Researcher: The target is a YafQ family toxin from a bacterial type II toxin-antitoxin system.

Target sequence: MKYEVKFTNQFKKDLKLAKKQGRDIDRLYAVIEKLADDEPLEQKYRDHDLSGNYKGCRECHVEPDWLLVYEVMDDVLVLMLYRIGSHSTLF

Starting minibinder sequence: SRRAENILRSGERALAEFFGQPVRLEPDPDGGVTVDEPFITYHYVFSLNGRDYRVALVADTDPDSTYAWLRLFEGDEERIWLIRIPQ

The predicted pose of the binder on its target:
Amino acid sequence: MKYEVKFTNQFKKDLKLAKKQGRDIDRLYAVIEKLADDEPLEQKYRDHDLSGNYKGCRECHVEPDWLLVYEVMDDVLVLMLYRIGSHSTLF
Amino acid sequence: SRRAENILRSGERALAEFFGQPVRLEPDPDGGVTVDEPFITYHYVFSLNGRDYRVALVADTDPDSTYAWLRLFEGDEERIWLIRIPQ
Repeated sequence: MKYEVKFTNQFKKDLKLAKKQGRDIDRLYAVIEKLADDEPLEQKYRDHDLSGNYKGCRECHVEPDWLLVYEVMDDVLVLMLYRIGSHSTLF
Repeated sequence: SRRAENILRSGERALAEFFGQPVRLEPDPDGGVTVDEPFITYHYVFSLNGRDYRVALVADTDPDSTYAWLRLFEGDEERIWLIRIPQ
């Protein structure tokens, strides 16, 4: 992998909630694996920059209403995972 | 179990790739298996080149899950990887 992965305590809580909600966690892990390898995401993930309180972060749609909020820190080669959840939960 | 052994071997492979030499994980004498549903964590230790490391392999309790987290500790420094578990 190109990037070392880190995640927040809130991401861990988000992940537990996603499991309880019956989300396909392997699909999320496949996206994280691609990001950590610096592999381009397909257009269906609608990967894009965020603004406001999340300036510097990116968002991708693992599913239409299941969003990964992350940051790529190239200077230290880190992929930081901030949040995983629905739009209404995250924003 | 077979899944626990596959998780262990996958962790050893990932660590061997990271360090560029073989790694053999030993059960952590102060730890073991901890469960925080839906996750199960296996705790190991190893020494390499005069340094001591702790490892946590965090897997889904669902046996069909194909990923685990590898958490590598040296003192307060932590490194995390996503690793694949063969079925």

Modeller: The structures and outcomes we discuss are all computed predictions, not measurements.

Researcher: Does I80V give this binder better affinity for the target than the starting sequence has?

Modeller: No, predicted affinity is about equal, so the start remains the parent sequence. Binder residue 80, in strand 5, forms a backbone-to-backbone hydrogen bond with the target's Val5. Valine keeps that bond, and the extra carbon of isoleucine seems to matter little.

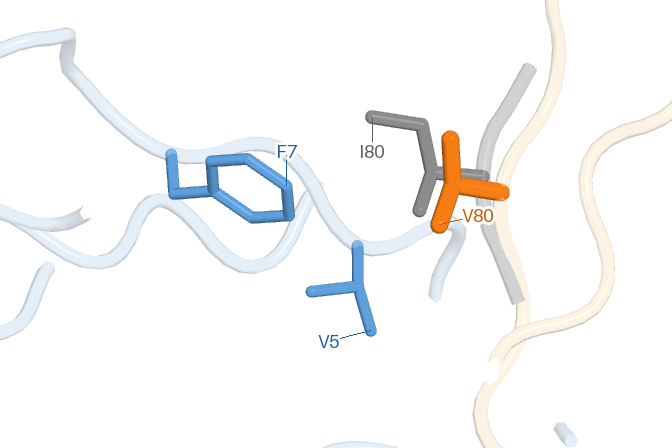
I80V is shown with the old side chain in gray, the new one in orange and target residues Val5 and Phe7 in blue. Only one of the repeated predictions is pictured each time, with dashes for its possible hydrogen bonds; some don't hold up in repeat predictions, and the text doesn't count them.

Researcher: Does R84P strengthen how the binder holds onto the target?

Modeller: No, predicted binding gets weaker. Arg84, in the binder's strand 5, forms a salt bridge with the target's Glu33, whereas the mutant cannot be placed reliably. Proline removes both the positive charge and a backbone NH, so the cost could come from the lost bridge, a distorted strand or both.

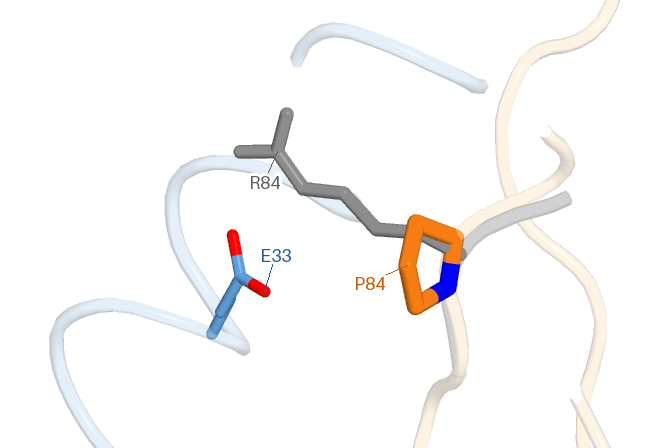
R84P is shown with the target's Glu33.

Researcher: Would ordering D60K give me a better binder than I have now?

Modeller: No, it is expected to be a far worse binder. Asp60, in the binder's strand 3, makes a salt bridge with the target's Lys19. The mutant has no dependable bound arrangement, but a reasonable inference is that lysine turns that attraction into repulsion.

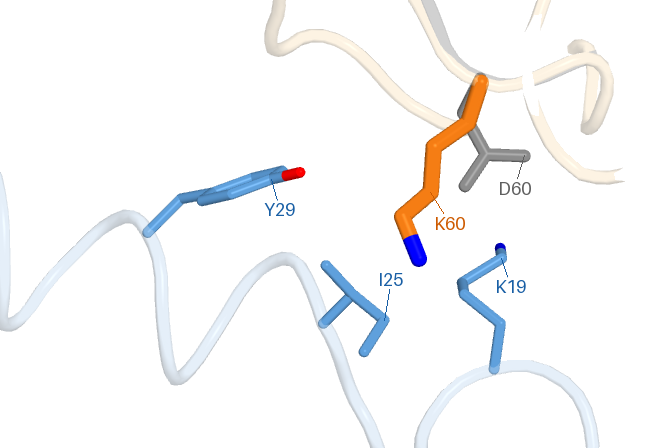
D60K is laid onto the parent's pose, with target residues Lys19, Ile25 and Tyr29.

Researcher: Tell me whether F73I leaves the binder binding the target better or worse than the parent sequence.

Modeller: Neither; modelled binding looks about equal. Binder position 73 lies in strand 4 and has no lasting contact with the target, whichever of these hydrophobic side chains it carries.

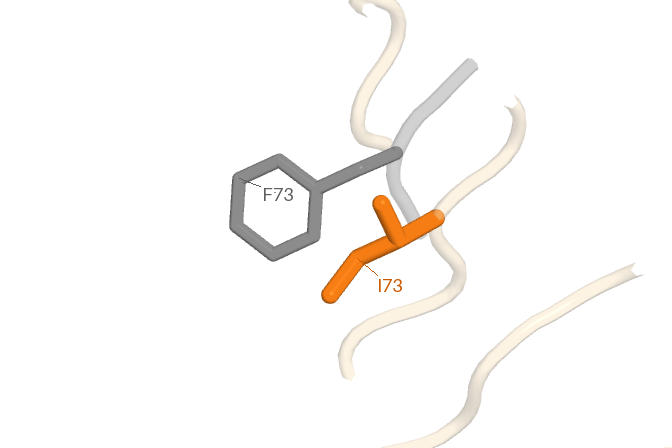
F73I is shown with no target residue near enough to draw.

Researcher: Where does the W81M mutant land relative to the parent sequence?

Modeller: On par in the predictions. Trp81, in the binder's strand 5, only grazes the target's Met1, and methionine makes no consistent contact. The large ring apparently adds little to this parent's interface.

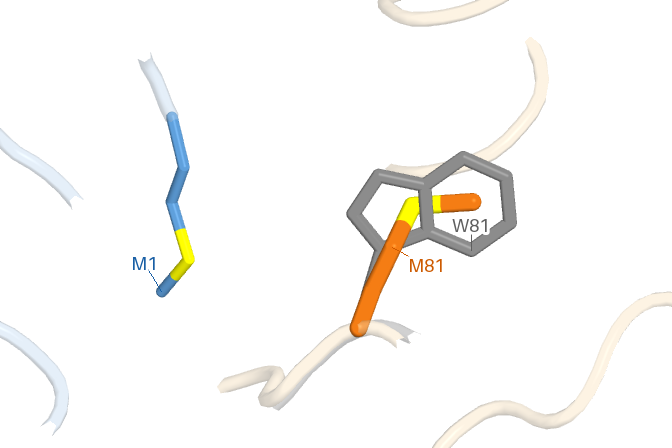
W81M is shown with the target's Met1.

Researcher: Does D60N weaken or strengthen binding to the target?

Modeller: It weakens predicted binding. Asparagine is close in shape to the binder's Asp60 but lacks the charge for a salt bridge to the target's Lys19, and the mutant's placement is uncertain. It probably gives up that attraction with nothing to replace it.

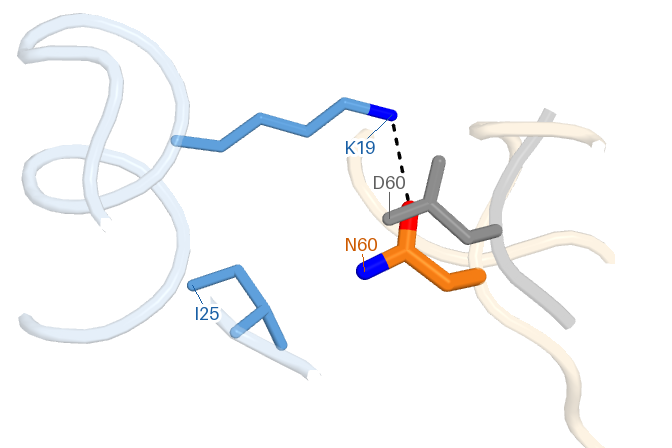
D60N is shown with target residues Lys19 and Ile25.

Researcher: Does D60L give better affinity than the parent sequence has?

Modeller: Yes, far better predicted affinity, and this mutant becomes the parent sequence. Binder residue 60 gives up its salt bridge with the target's Lys19 and rests against the target's Ile25. Meanwhile the binder's Asp62 takes over pairing with that lysine, and its Tyr67 gains contact with the target's Ala30, though its Ser65 loses a hydrogen bond to the target's Asp26. Leucine probably succeeds where asparagine and lysine fail because it covers nonpolar surface on the target helix, more than repaying the lost charge.

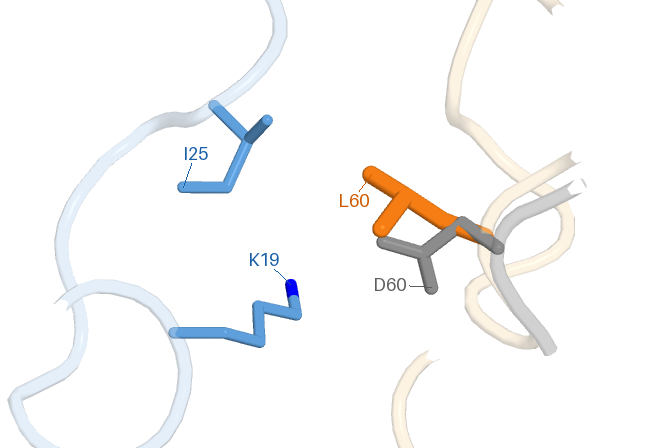
D60L is shown with target residues Lys19 and Ile25.

Researcher: Does I80T strengthen the binder's hold on the target?

Modeller: Yes, it strengthens modelled binding and joins D60L in the parent sequence. In the Leu60 background, the binder's Ile80 leans on the target's Phe7. Threonine loses that contact but keeps the backbone bond to the target's Val5. Elsewhere, binder Leu60 reaches target Tyr29, binder Ser65 regains its hydrogen bond to target Asp26, and binder Glu78 adds a backbone hydrogen bond with target Lys6. Threonine is smaller and more polar but still suits a strand, so it may let the wider interface settle more closely.

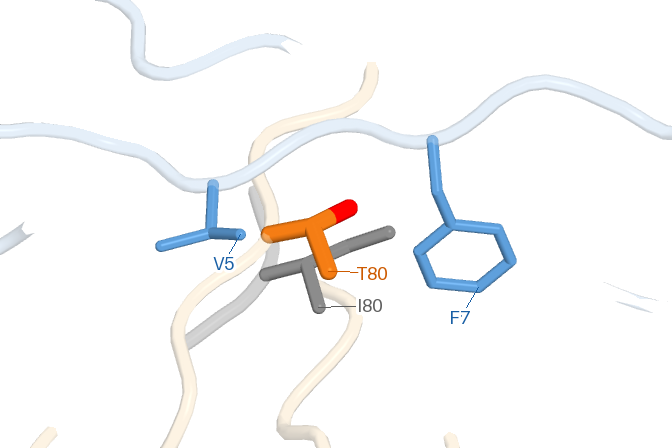
I80T is shown with target residues Val5 and Phe7.

Researcher: Would ordering L82W get me a better binder?

Modeller: No, the prediction is a far worse binder. Leu82, in the binder's strand 5, nestles against Tyr29 and Ile32 on a target helix. With tryptophan, no trustworthy complex emerges. The double ring is probably too bulky for the space leucine fills.

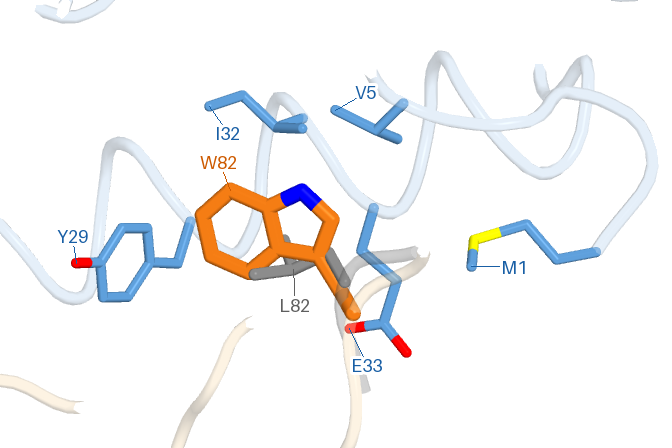
L82W is shown with target residues Met1, Val5, Tyr29, Ile32 and Glu33.

Researcher: Tell me whether S65R leaves binding better or worse than with the parent sequence.

Modeller: Worse, as computed. Ser65, in a binder loop, hydrogen bonds to the target's Asp26. Arginine merely lies against that aspartate, without the salt bridge their charges might suggest, and the backbone bond between binder Glu78 and target Lys6 disappears. A short hydroxyl side chain seems to fit this geometry better than a long charged one.

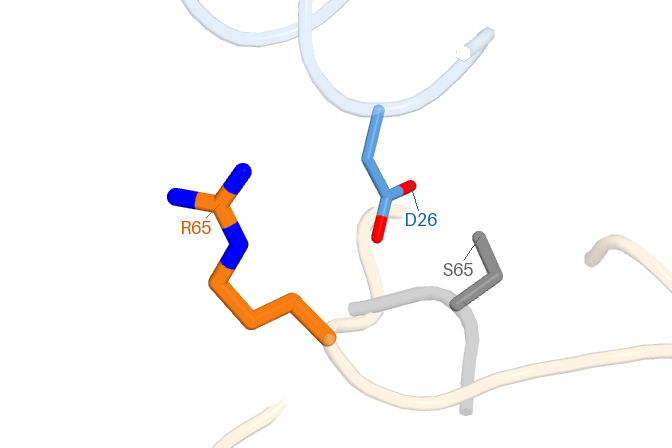
S65R is shown with the target's Asp26.

Researcher: Where does the A14F mutant land relative to the parent sequence?

Modeller: Above it in the predictions, so A14F is carried forward with D60L and I80T. Binder position 14 is in helix 1, and neither alanine nor phenylalanine keeps up any contact with the target, so the contacts don't explain the gain. Better packing within the binder is possible, but that is conjecture.

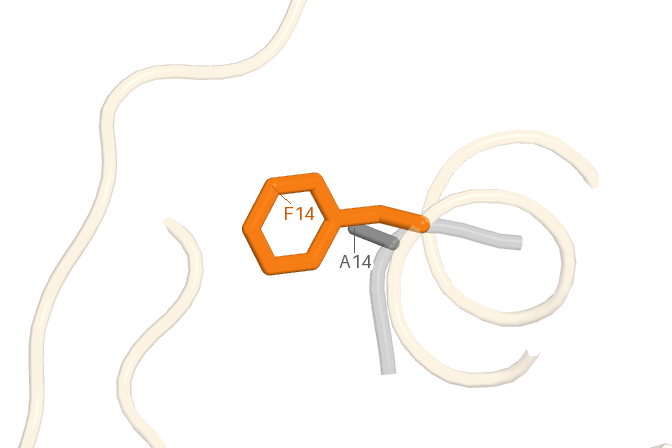
A14F is shown with no target residue near enough to draw.

Researcher: Does T80L weaken or strengthen binding?

Modeller: It greatly weakens predicted binding. The binder's Thr80 pairs its backbone with the target's Val5, while the leucine mutant has no reliable docking position. Isoleucine, valine and threonine all keep that pairing, and all branch at the beta carbon, which favors an extended strand. Leucine branches one carbon farther out, so it may support the strand less well or crowd the target.

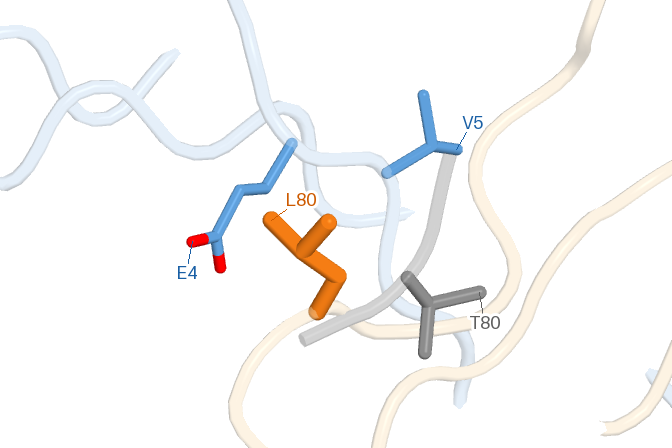
T80L is laid onto the parent's pose, with target residues Glu4 and Val5.

Researcher: Does R79K give this binder better affinity than the parent sequence has?

Modeller: No, computed affinity is about equal, and arginine stays. Arg79, in the binder's strand 5, lies along the target's Glu4 and forms a salt bridge with it. Lysine keeps the packing without the bridge, while the binder's Thr80 gains a backbone hydrogen bond with the same glutamate. Those changes may offset each other.

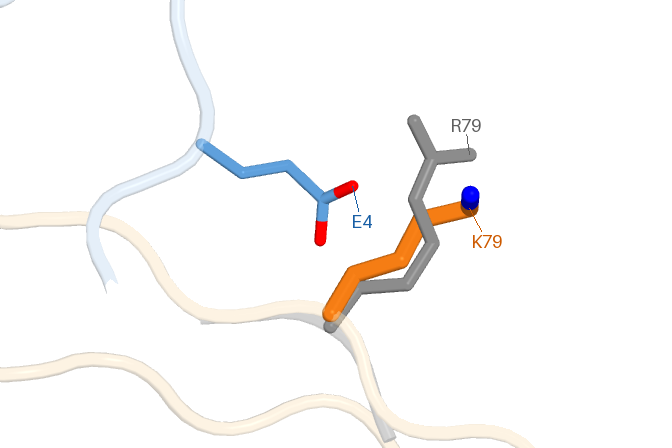
R79K is shown with the target's Glu4.

Researcher: Does L82Y strengthen how the binder holds on?

Modeller: No, binding is predicted to get much weaker. The binder's Leu82 fits against the target's Tyr29 and Ile32, but with tyrosine the bound arrangement is unresolved. Together with the tryptophan result, this suggests a site that takes a compact aliphatic side chain and has little room for a large aromatic one.

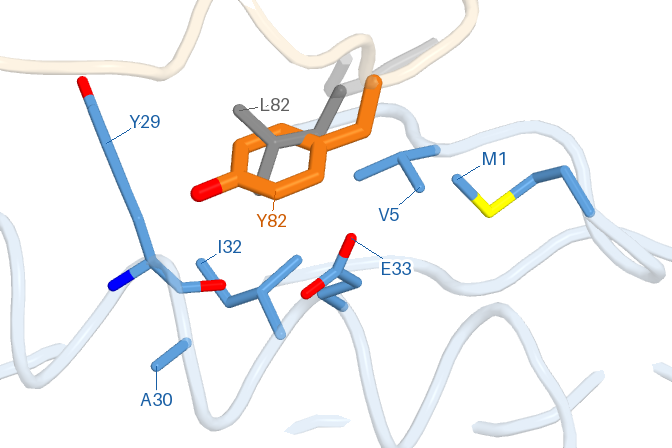
L82Y is shown with target residues Met1, Val5, Tyr29, Ala30, Ile32 and Glu33.

Researcher: Would ordering R84V give me a better binder than I have now?

Modeller: No, a far worse one is expected. The binder's Arg84 both rests against the target's Glu33 and pairs with its charge, whereas valine hardly reaches it. Binder Thr80 gains a backbone hydrogen bond with target Glu4, and binder Leu82 meets target Glu33, but these do not make up the loss. Since valine suits strands and still fares poorly, as proline does, arginine's reach and charge are probably what count.

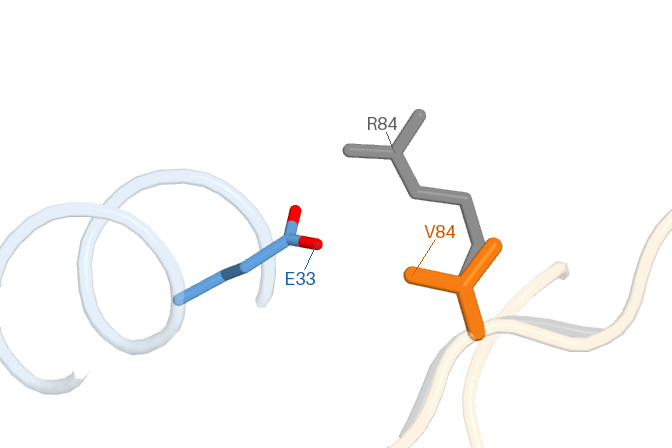
R84V is shown with the target's Glu33.

Researcher: Tell me whether T66N makes binding better or worse.

Modeller: Neither; predicted binding is about equal, so the parent sequence is unchanged. Thr66, in a binder loop, engages the target's Asp26 through backbone and side-chain hydrogen bonds. Asparagine, also a small polar donor, preserves both kinds.

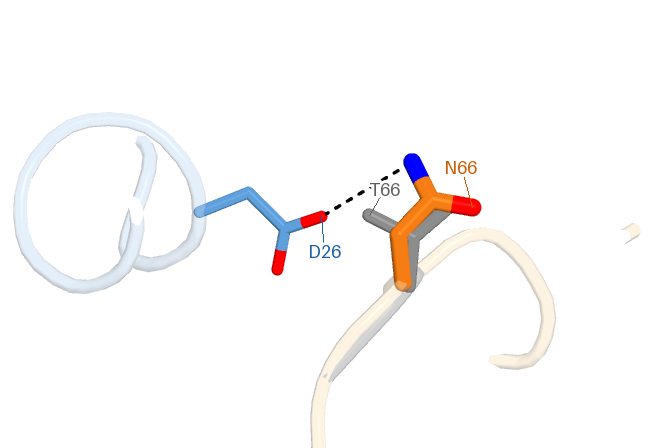
T66N is shown with the target's Asp26.

Researcher: Where does E37D land against the parent sequence?

Modeller: On par, as modelled, and it is not kept. Binder residue 37 sits in a loop and only brushes the target's Lys16 as either glutamate or aspartate. Shortening the side chain preserves the charge and seems to disturb little.

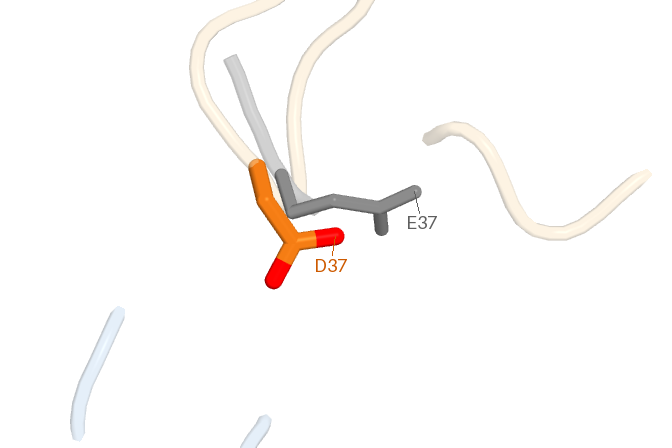
E37D is shown with no target residue near enough to draw.

Researcher: Does D62Q weaken or strengthen binding to the target?

Modeller: Neither; predicted binding is steady, and aspartate stays. Asp62, in a binder loop, forms a salt bridge with the target's Lys19. Glutamine replaces it with a hydrogen bond, while the binder's Tyr67 loses contact with the target's Asp26. With Leu60 in the binder, a neutral polar partner for that lysine appears sufficient.

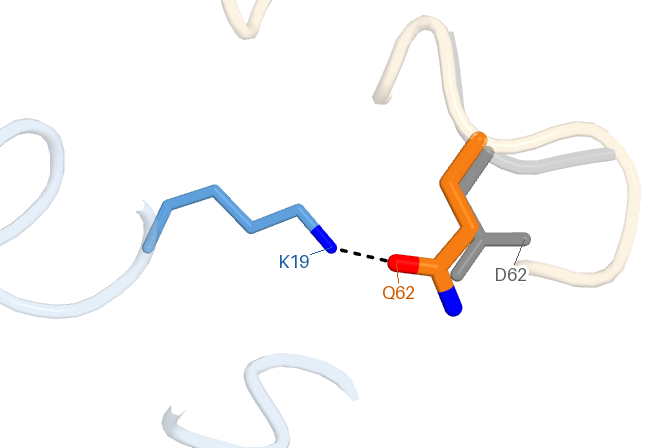
D62Q is shown with the target's Lys19.

Researcher: Which design comes out best overall?

Modeller: The one carrying A14F/D60L/I80T, which is predicted to bind far better than the start and has a confidently modelled interface.

Its sequence is: SRRAENILRSGERFLAEFFGQPVRLEPDPDGGVTVDEPFITYHYVFSLNGRDYRVALVALTDPDSTYAWLRLFEGDEERTWLIRIPQ

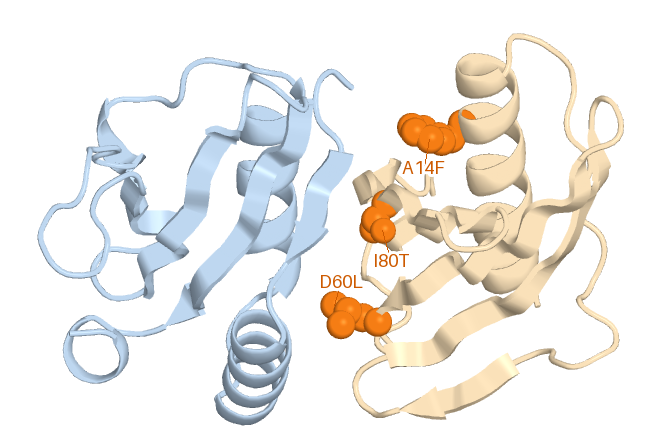
The whole final complex is shown with the target in pale blue, the binder in pale orange and the A14F/D60L/I80T side chains as orange spheres.

Researcher: What does this target want from a binder?

Modeller: The predictions favor close-fitting hydrophobic cover for the target helix bearing Ile25, Tyr29 and Ile32, supplied by leucines at binder positions 60 and 82. The binder's aromatic Tyr67 and Trp69 also meet that helix, while its Asp36, Pro38 and Phe39 engage the target's stretch from Leu15 to Lys19. None of those five is varied here, so their roles rest on contacts alone.

Along the target's strand, the predictions favor backbone pairing with Val5 from a beta-branched residue at binder position 80, preferably threonine. Around the edges, they favor binder Arg84 for target Glu33, small hydrogen bond donors at binder positions 65 and 66 for target Asp26, and aspartate or glutamine at binder position 62 for target Lys19. Phenylalanine at binder position 14 helps for reasons that remain unclear, and binder positions 37, 73, 79 and 81 tolerate the mutations tried.

On the binder, the predictions argue against lysine or asparagine at 60, arginine at 65, leucine at 80, large aromatic rings at 82, and trading the arginine at 84 for proline or valine.